Interviewer: What surface does this nanobody cover on its target, condensin complex subunit 1 from Thanatephorus cucumeris?

Designer: A mostly helical one, rich in charged side chains around an exposed phenylalanine. All structures and outcomes here are computed, and none has been checked by experiment.

Interviewer: Both chains are numbered sequentially, with no antibody scheme. The target is: MKDEVIRINVYKVICAAVKHHDHAQSAQTLIMQSVQLHEHLSEPMAEVLSILGRDYDYPQLTEAIMRELGNKTFNAQDTKTPRSFSKFLLRLTTEVPRLILTQFPLIQNHIDSESYTMRMALVEIVGLLIKEVAEDELFEKEAKRKTS

The starting nanobody is: QVQLQESGGGLVQAGGSLRLSCAASGRTFSIFVMGWFRKAPGKEREFVAAIRWSDDETYYADSVKGRFAFSRDNAKNTVYLQMNSLKPEDTAVYYCVAKVNRARPGLDEDDFDYWGQGTQVTVSS

Structure prediction before any mutation:
């Protein structure tokens, strides 16, 4: 019940950001704070953000979030925050892999993060992106074979 | 789950044109490929056209290439099949289809996860 109320408020803020450009920074702040403070919200926030990037053609919010995340520092002692952001990034990558592929340079520095969790998340993201490229190439081959 | 609704079918004279529409709803963010199949009386369902959701790359069966054009609107939840230079052989029920399963790369009937109800196109000679 509390989680559902939080999800509804996140959707309201995201909808406001799409309709009223003045709220884009508020949506960015809410998403980043929610993921940082509430691990159970990491995947729901990734899902909402993916809808905006794909279905509403609003990749600028995702770019702003990736830029902010790339500037974060995760010390080796903090296990909770890196775990939440790794779940967020991994889910976001599965939902909008093409967008993350183009924005990967913004977060790639976390390959060298002091946080083991963030380093492993980046490795897994690279694996997902390689899989995406392979699946697209295989589809294109099969589609060309069928249609030539 | 994805729902597909076709429209735009009808009766047209040979050489004429029709435009089919397909509106997608539900979990549209999961769509990998949208397409069209058709079923003529006494024939198996056959692939007509496909569009890859990520970059709008299009693919056509040889029988329709150059005559049919598959496109997507700016909202990206509706696709169109513009059918020009129609022949009696194009008479069929046309089905809008969606592929969400990226692990099945083909364009065969079994590779598409969601199917519309179909819309009848009849081309008279």
């Amino acid at each position: 019940m509390k989680d559902e109320v939080i999800r509804i408020n996140v959707y309201k803020v995201i909808c406001a950001a799409v309709k009223h450009h003045d709220h884009a920074q508020s949506a960015q702040t809410l998403i980043m704070q929610s993921v940082q403070l509430h691990e159970h919200l990491s995947e729901p926030m990734a899902e909402v953000l993916s809808i905006l990037g794909r279905d509403y053609d609003y990749p600028q919010l995702t770019e702003a979030i990736m830029r902010e995340l790339g500037n974060k520092t995760f010390n080796a002692q903090d296990t909770k925050t890196p775990r939440s952001f790794s779940k967020f990034l991994l889910r976001l990558t599965t939902e909008v892999p093409r967008l993350i592929l183009t924005q990967f340079p913004l977060i790639q520095n976390h390959i060298d993060s002091e946080s083991y969790t963030m380093r492993m998340a980046l490795v897994e993201i690279v694996g997902l992106l390689i899989k995406e490229v392979a699946e697209d190439e295989l589809f294109e081959k099969e589609a060309k074979r069928k249609t030539s | 789950q994805v729902q597909l609704q076709e429209s735009g079918g009808g009766l047209v004279q040979a050489g004429g044109s029709l435009r089919l529409s397909c509106a997608a709803s539900g979990r549209t963010f999961s769509i990998f490929v949208m397409g069209w199949f058709r079923k003529a009386p006494g024939k198996e369902r056959e692939f007509v056209a496909a569009i890859r959701w990520s970059d709008d790359e299009t693919y056509y069966a040889d029988s329709v290439k150059g005559r049919f054009a598959f496109s997507r609107d700016n909202a990206k939840n509706t696709v169109y099949l513009q059918m020009n230079s129609l022949k009696p052989e194009d008479t069929a029920v046309y089905y809008c289809v969606a592929k969400v399963n990226r692990a099945r790369p083909g364009l065969d009937e079994d590779d598409f996860d969601y199917w519309g109800q179909g819309t009848q196109v009849t081309v008279s000679s």

How do they meet?

Designer: All three binder CDR loops touch target Phe139. CDR1 also reaches target Arg54 and Glu95, while CDR2 and CDR3 form salt bridges along the stretch from Glu132 to Lys146. Each mutant is compared with the reference, the best design so far.

Interviewer: What happens with F29E+Y59V?

Designer: Binder Phe29, in CDR1, rests on target Arg54 and Glu95, and Tyr59, in CDR2, on Phe139 and Ala143. Predicted binding is weaker, with no reliable placement of the mutant. Losing the rings probably costs packing, and Glu29 might repel Glu95.

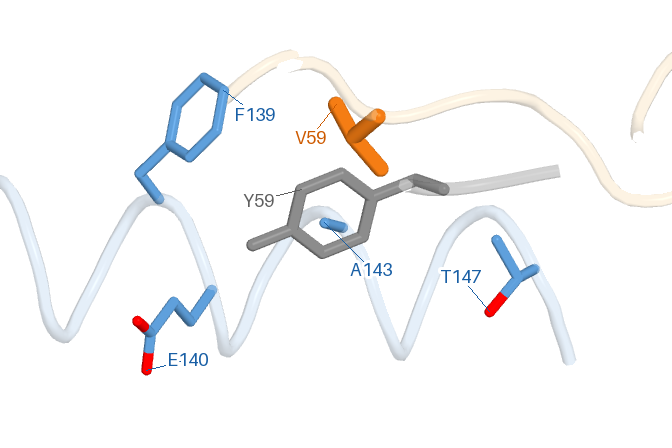
Y59V near target Phe139 and Ala143, with the old side chain gray, the new one orange and target residues blue. Throughout, dashed lines are the polar contacts of just the one model drawn; the text follows the consensus of the predictions, so the two can differ.

Interviewer: And S54D+P105V+D113E?

Designer: Binder Ser54, in CDR2, touches target Arg98. In CDR3, Pro105 lies against target Leu138 and Glu142, while Asp113 has no lasting contact. This mutant scores far below the reference, and its position is uncertain. Proline may hold the loop in shape, but the effects can't be separated.

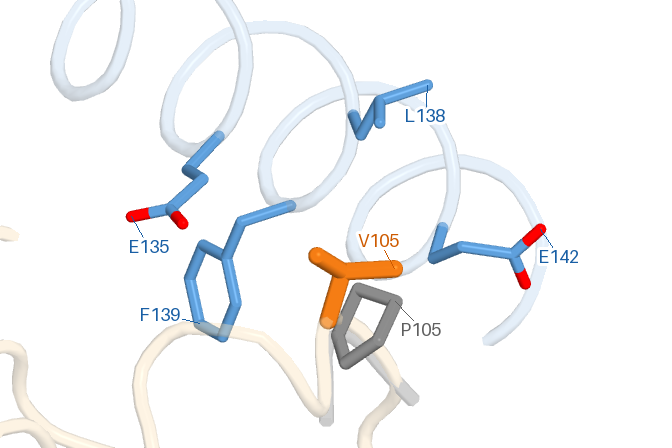
P105V beside target Leu138 and Glu142.

Interviewer: What about S30D+R102S+P105A?

Designer: Besides Pro105, this changes binder Ser30, which grazes target Arg54, and CDR3's Arg102, which forms salt bridges with Glu132 and Asp136. The modelled interface deteriorates, leaving no trustworthy pose. Serine can't replace those bridges, which is one plausible cost.

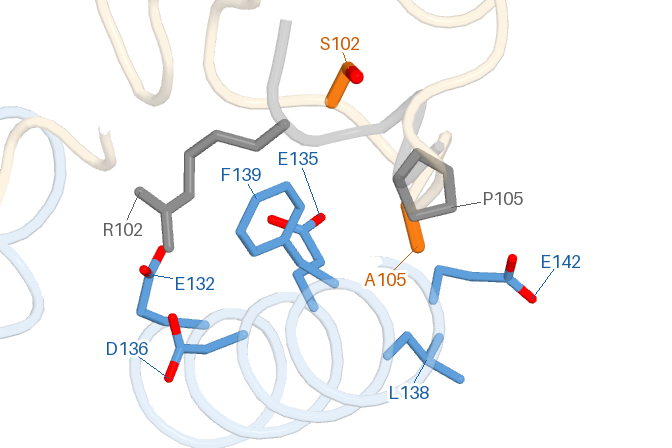
P105A and R102S with target Glu132, Asp136, Leu138 and Glu142.

Interviewer: How does R52Y+R102K fare?

Designer: Both binder arginines face acids: Arg102 as before, and CDR2's Arg52 pairs with target Glu140 while lying on Phe139. The combination is expected to reduce affinity sharply. New contacts are unresolved, but lysine keeps the charge and tyrosine doesn't, so I suspect R52Y more.

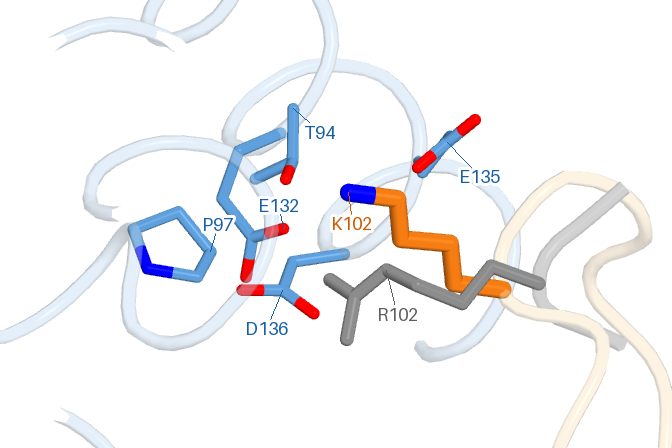
R102K overlaid on the reference pose, near target Glu132, Glu135 and Asp136.

Interviewer: What does S54A+L107A do?

Designer: Binder Ser54 meets target Arg98, and Leu107, in CDR3, nestles against Phe139, Ala143 and Lys146. By the model, the mutant is less likely to bind, and it finds no clear pose. Shortening the leucine could leave a hydrophobic gap.

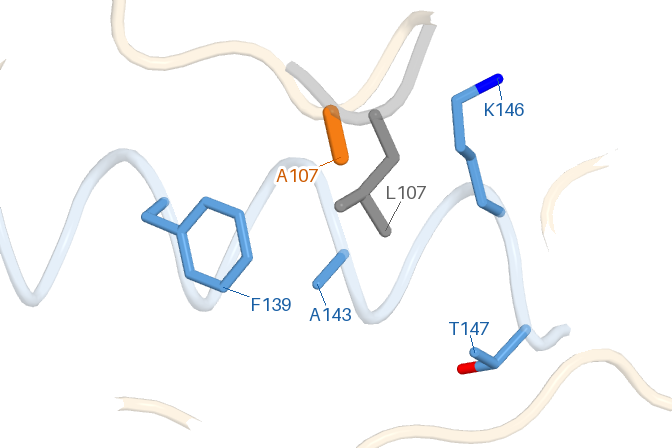
L107A facing target Phe139, Ala143 and Lys146.

Interviewer: And S30R+S54A?

Designer: These binder serines sit by target Arg54 and Arg98, respectively. Predicted binding is essentially unchanged, so the reference stays. Arg30 finds no stable partner, and Ala54 still touches Arg98. With S54A tolerated here, L107A looks like the previous mutant's problem.

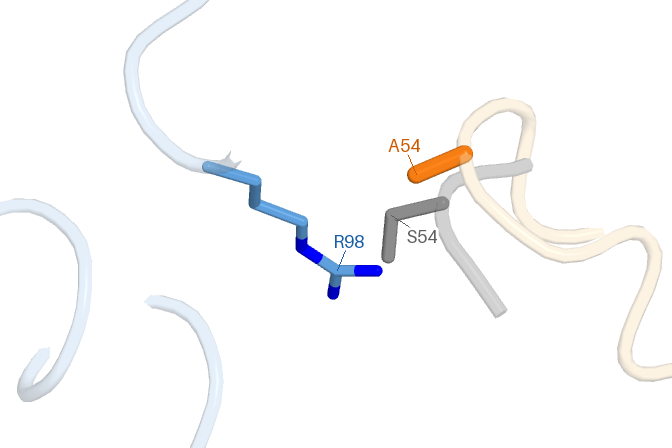
S54A next to target Arg98.

Interviewer: What comes of I31L+S54I?

Designer: Binder Ile31, in CDR1, only brushes target Arg54, and Ser54 again borders Arg98. The mutant scores below the reference. It has no dependable pose, and those modest starting contacts don't explain why.

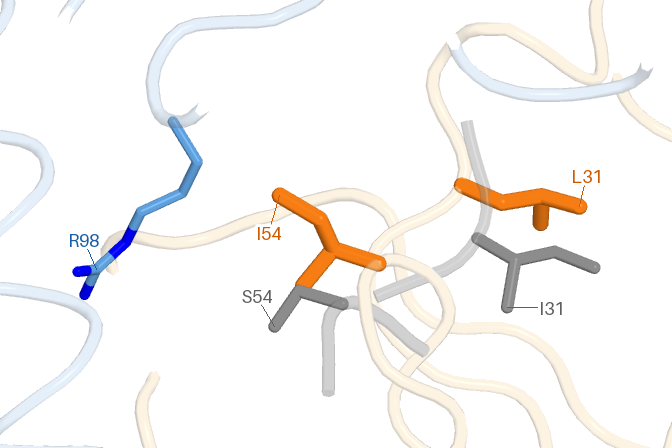
S54I and I31L, shown with target Arg98.

Interviewer: How about I31Y+V33I?

Designer: Binder Ile31 is peripheral, but its CDR1 neighbour Val33 sits against target Phe139. This pair is expected to reduce affinity. Extra bulk might crowd the site, though without a settled pose that is a guess.

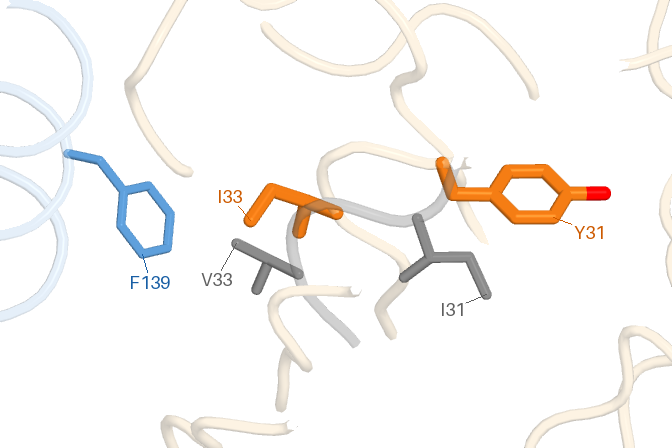
V33I and I31Y, shown with target Phe139.

Interviewer: What about F29L+R102M+L107Y?

Designer: That alters the binder's ring by target Arg54, its charge by Glu132 and Asp136, and its leucine by Phe139. Predicted binding is much weaker, and the placement is unreliable. Methionine can't form salt bridges, and either of the other mutations could spoil the fit.

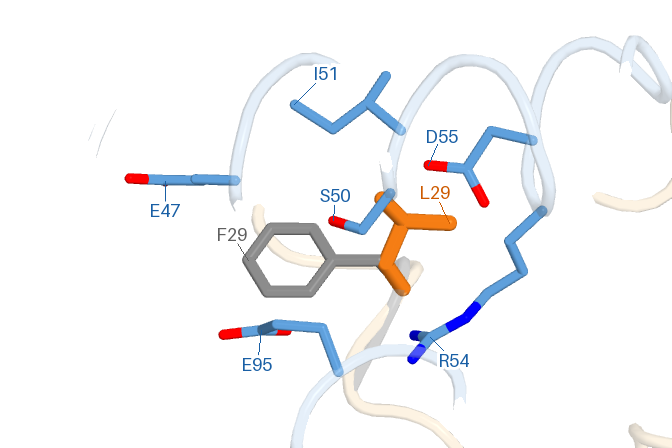
F29L overlaid on the reference pose, near target Arg54 and Glu95.

Interviewer: And F29Y+P105L?

Designer: Binder Phe29 lies on target Arg54 and Glu95, and Pro105 on Leu138 and Glu142. The modelled interface deteriorates, with no convincing pose. Tyrosine preserves the ring, whereas leucine gives up proline's backbone constraint, so P105L seems the likelier cause.

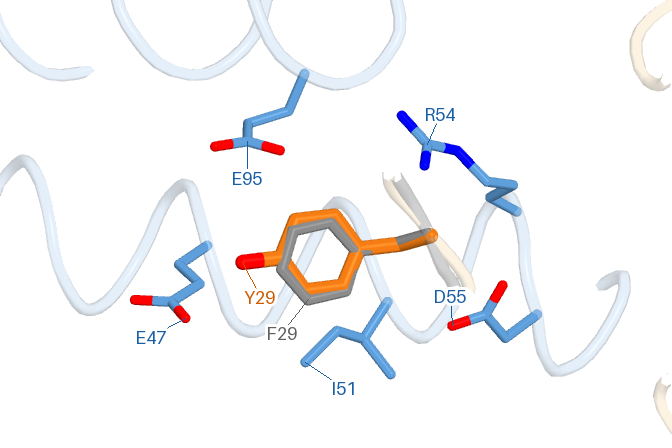
F29Y overlaid on the reference pose, near target Glu47, Arg54 and Glu95.

Interviewer: What happens with F29Y+S30R+F32Y?

Designer: All are in CDR1, where binder Phe29 and Ser30 sit by target Arg54, and Phe32 touches Phe139. Predicted binding is stronger, and this becomes the reference. Tyr29 hydrogen bonds to target Glu47 and extends its packing to Ser50 and Ile51. Tyr32 keeps Phe139 and hydrogen bonds to Asp136. Arg30 pairs with target Glu95, despite nearby Arg91, and binder Arg27 gains a salt bridge to Glu4. The hydroxyls plausibly help by reaching acids without sacrificing ring contacts, though no mutation is isolated.

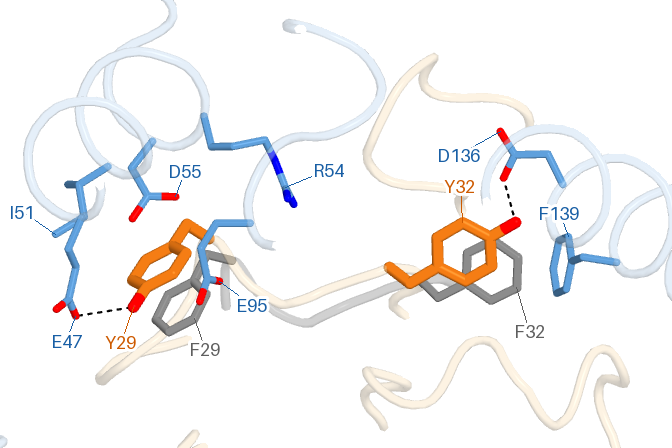
F29Y and F32Y with target Glu47, Arg54, Asp136 and Phe139.

Interviewer: From there, what does G26S+I31L+R52L do?

Designer: In this reference, the backbones of binder Gly26 and Ile31 hydrogen bond to target Lys12 and Arg54, and Arg52 pairs with Glu140. The mutant is far less likely to bind, by the model, and can't be placed with confidence. Leu52 forfeits the salt bridge, and the other mutations might distort CDR1.

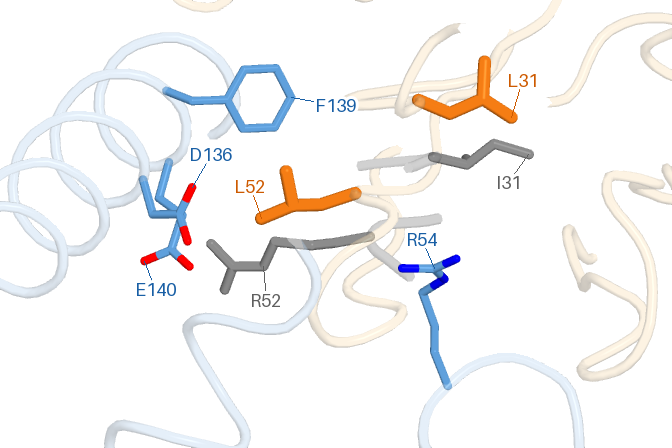
R52L and I31L with target Arg54, Phe139 and Glu140.

Interviewer: And R52G+P105Y?

Designer: Binder Arg52 and Pro105 both touch target Phe139, with the arginine also bridging to Glu140. The result falls far below the reference in the predictions, with no firm pose. Glycine removes both charge and packing, and tyrosine may be a poor fit for the proline's site.

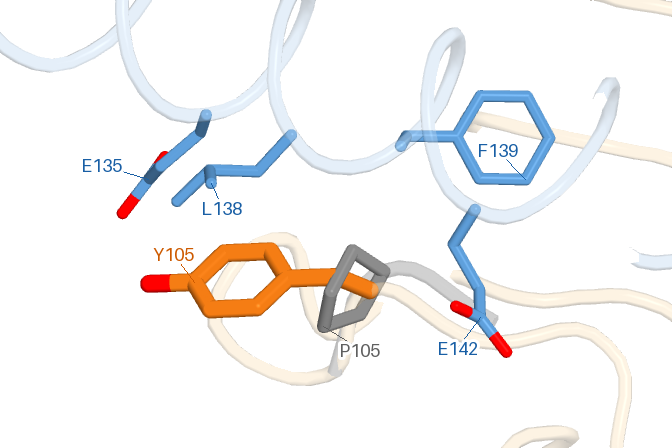
P105Y beside target Leu138, Phe139 and Glu142.

Interviewer: How does S54Y+E57K fare?

Designer: In CDR2, binder Ser54 now only skims target Arg98, and Glu57 has no consistent partner. The modelled interface improves, so both mutations carry forward. Tyr54 lies against Arg98 and hydrogen bonds to Asp136, while Lys57 forms a salt bridge with Glu140. Asp136 also trades its salt bridge from binder Arg102 to Arg52. The charge reversal and the larger polar ring both appear to suit this acidic stretch.

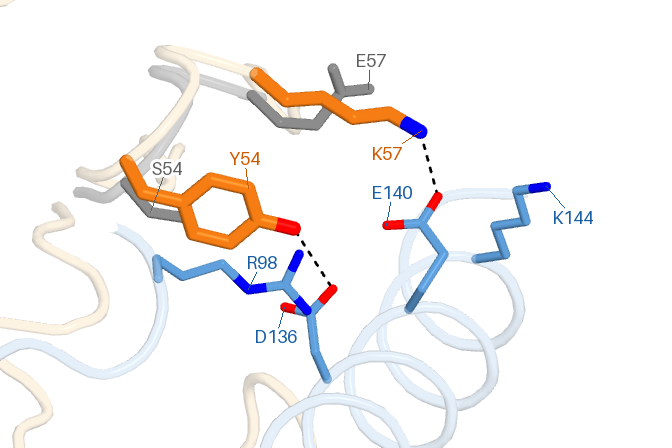
S54Y and E57K with target Arg98, Asp136, Glu140 and Lys144.

Interviewer: What about Y29F+R30K+Y54I?

Designer: Binder Tyr29 and Tyr54 hydrogen bond to target Glu47 and Asp136, respectively, while Arg30 now just grazes Arg54 and Glu95. The mutant scores below the reference. Phe29 retains only a glancing contact with Arg54, Lys30 has no regular partner, and Ile54 keeps Arg98 but loses Asp136. Binder Thr28 and Ile31 lose hydrogen bonds too, suggesting that Tyr29 helps seat CDR1.

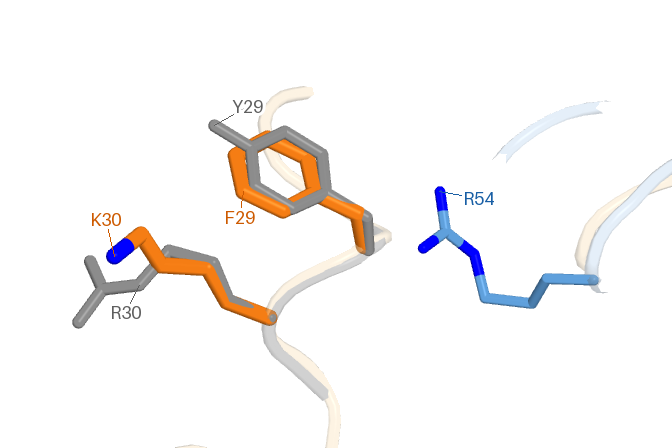
Y29F and R30K near target Arg54, with the reference binder overlaid on the mutant's pose.

Interviewer: And Y32F+Y54E+P105L?

Designer: Both binder tyrosines hydrogen bond to target Asp136, and Pro105 contacts Leu138, Phe139 and Glu142. A large drop in affinity is expected, and the pose is undetermined. Neither replacement for tyrosine is a good donor to Asp136, and Glu54 may repel it. The proline is lost as well.

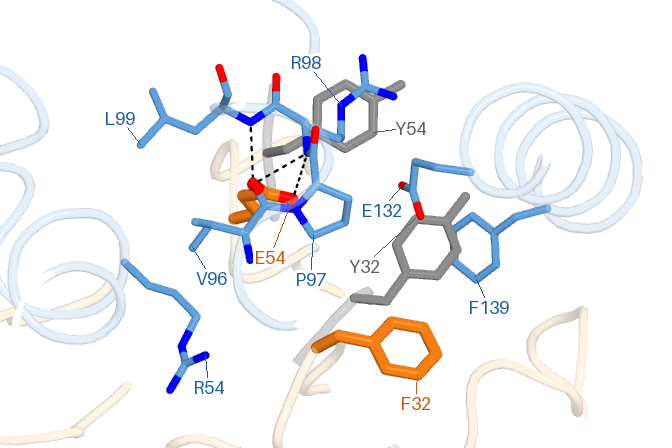
Y54E and Y32F with target Arg98, Glu132 and Phe139.

Interviewer: What does R30T+R102K do?

Designer: Binder Arg30 is marginal, while Arg102 pairs with target Glu132 and touches Glu135, but sits near the positive Arg54. This pair is expected to enhance affinity and becomes the reference. Thr30 makes no persistent contact, Lys102 keeps both acids without that close approach to Arg54, and binder Arg27 gains a salt bridge to Glu95. Less crowding of positive charges may explain it. The result also strengthens my suspicion of R52Y in the earlier pairing.

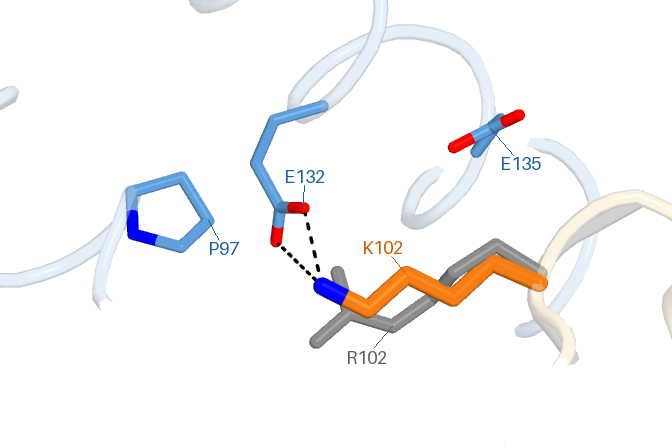
R102K beside target Pro97, Glu132 and Glu135.

Interviewer: Which design is best overall?

Designer: That last one, F29Y+S30T+F32Y+S54Y+E57K+R102K relative to the start. Its predicted binding is far stronger than the starting design's, and its interface is modelled with confidence.

Its sequence is: QVQLQESGGGLVQAGGSLRLSCAASGRTYTIYVMGWFRKAPGKEREFVAAIRWYDDKTYYADSVKGRFAFSRDNAKNTVYLQMNSLKPEDTAVYYCVAKVNKARPGLDEDDFDYWGQGTQVTVSS

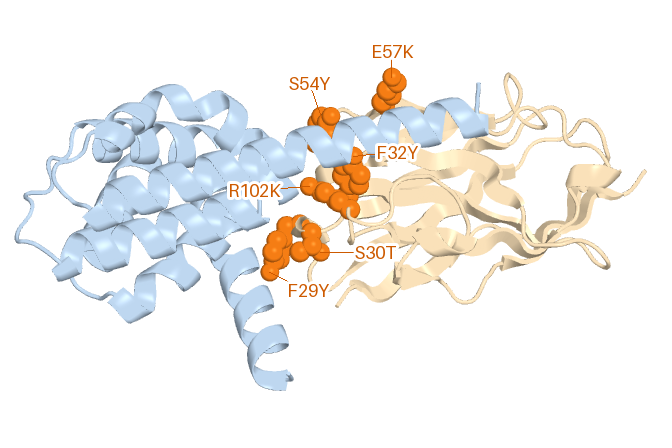
The final complex, with the target pale blue, the binder pale orange and side chains that differ from the start as orange spheres.

Interviewer: So what does this target want from a binder?

Designer: The predictions favor close packing around target Phe139, supplied by binder Tyr32, Val33, Tyr59, Pro105 and Leu107. They favor tyrosines at binder positions 29, 32 and 54, where a ring can pack while its hydroxyl reaches target Glu47 or Asp136. They also favor positive side chains facing acids: binder Arg52 and Lys57 toward Glu140, Lys102 toward Glu132, and Arg27 toward Glu4, Glu47 and Glu95. Binder Asp108 supplies the opposite charge for target Lys146, and position 30 needs no lasting contact.

The predictions argue against removing the charge at 52 or 102, stripping those tyrosine hydroxyls, putting an acid at 29 or 54, or replacing Ile31, Pro105 or Leu107. Every mutant combined mutations, so each of these single-position lessons remains an inference.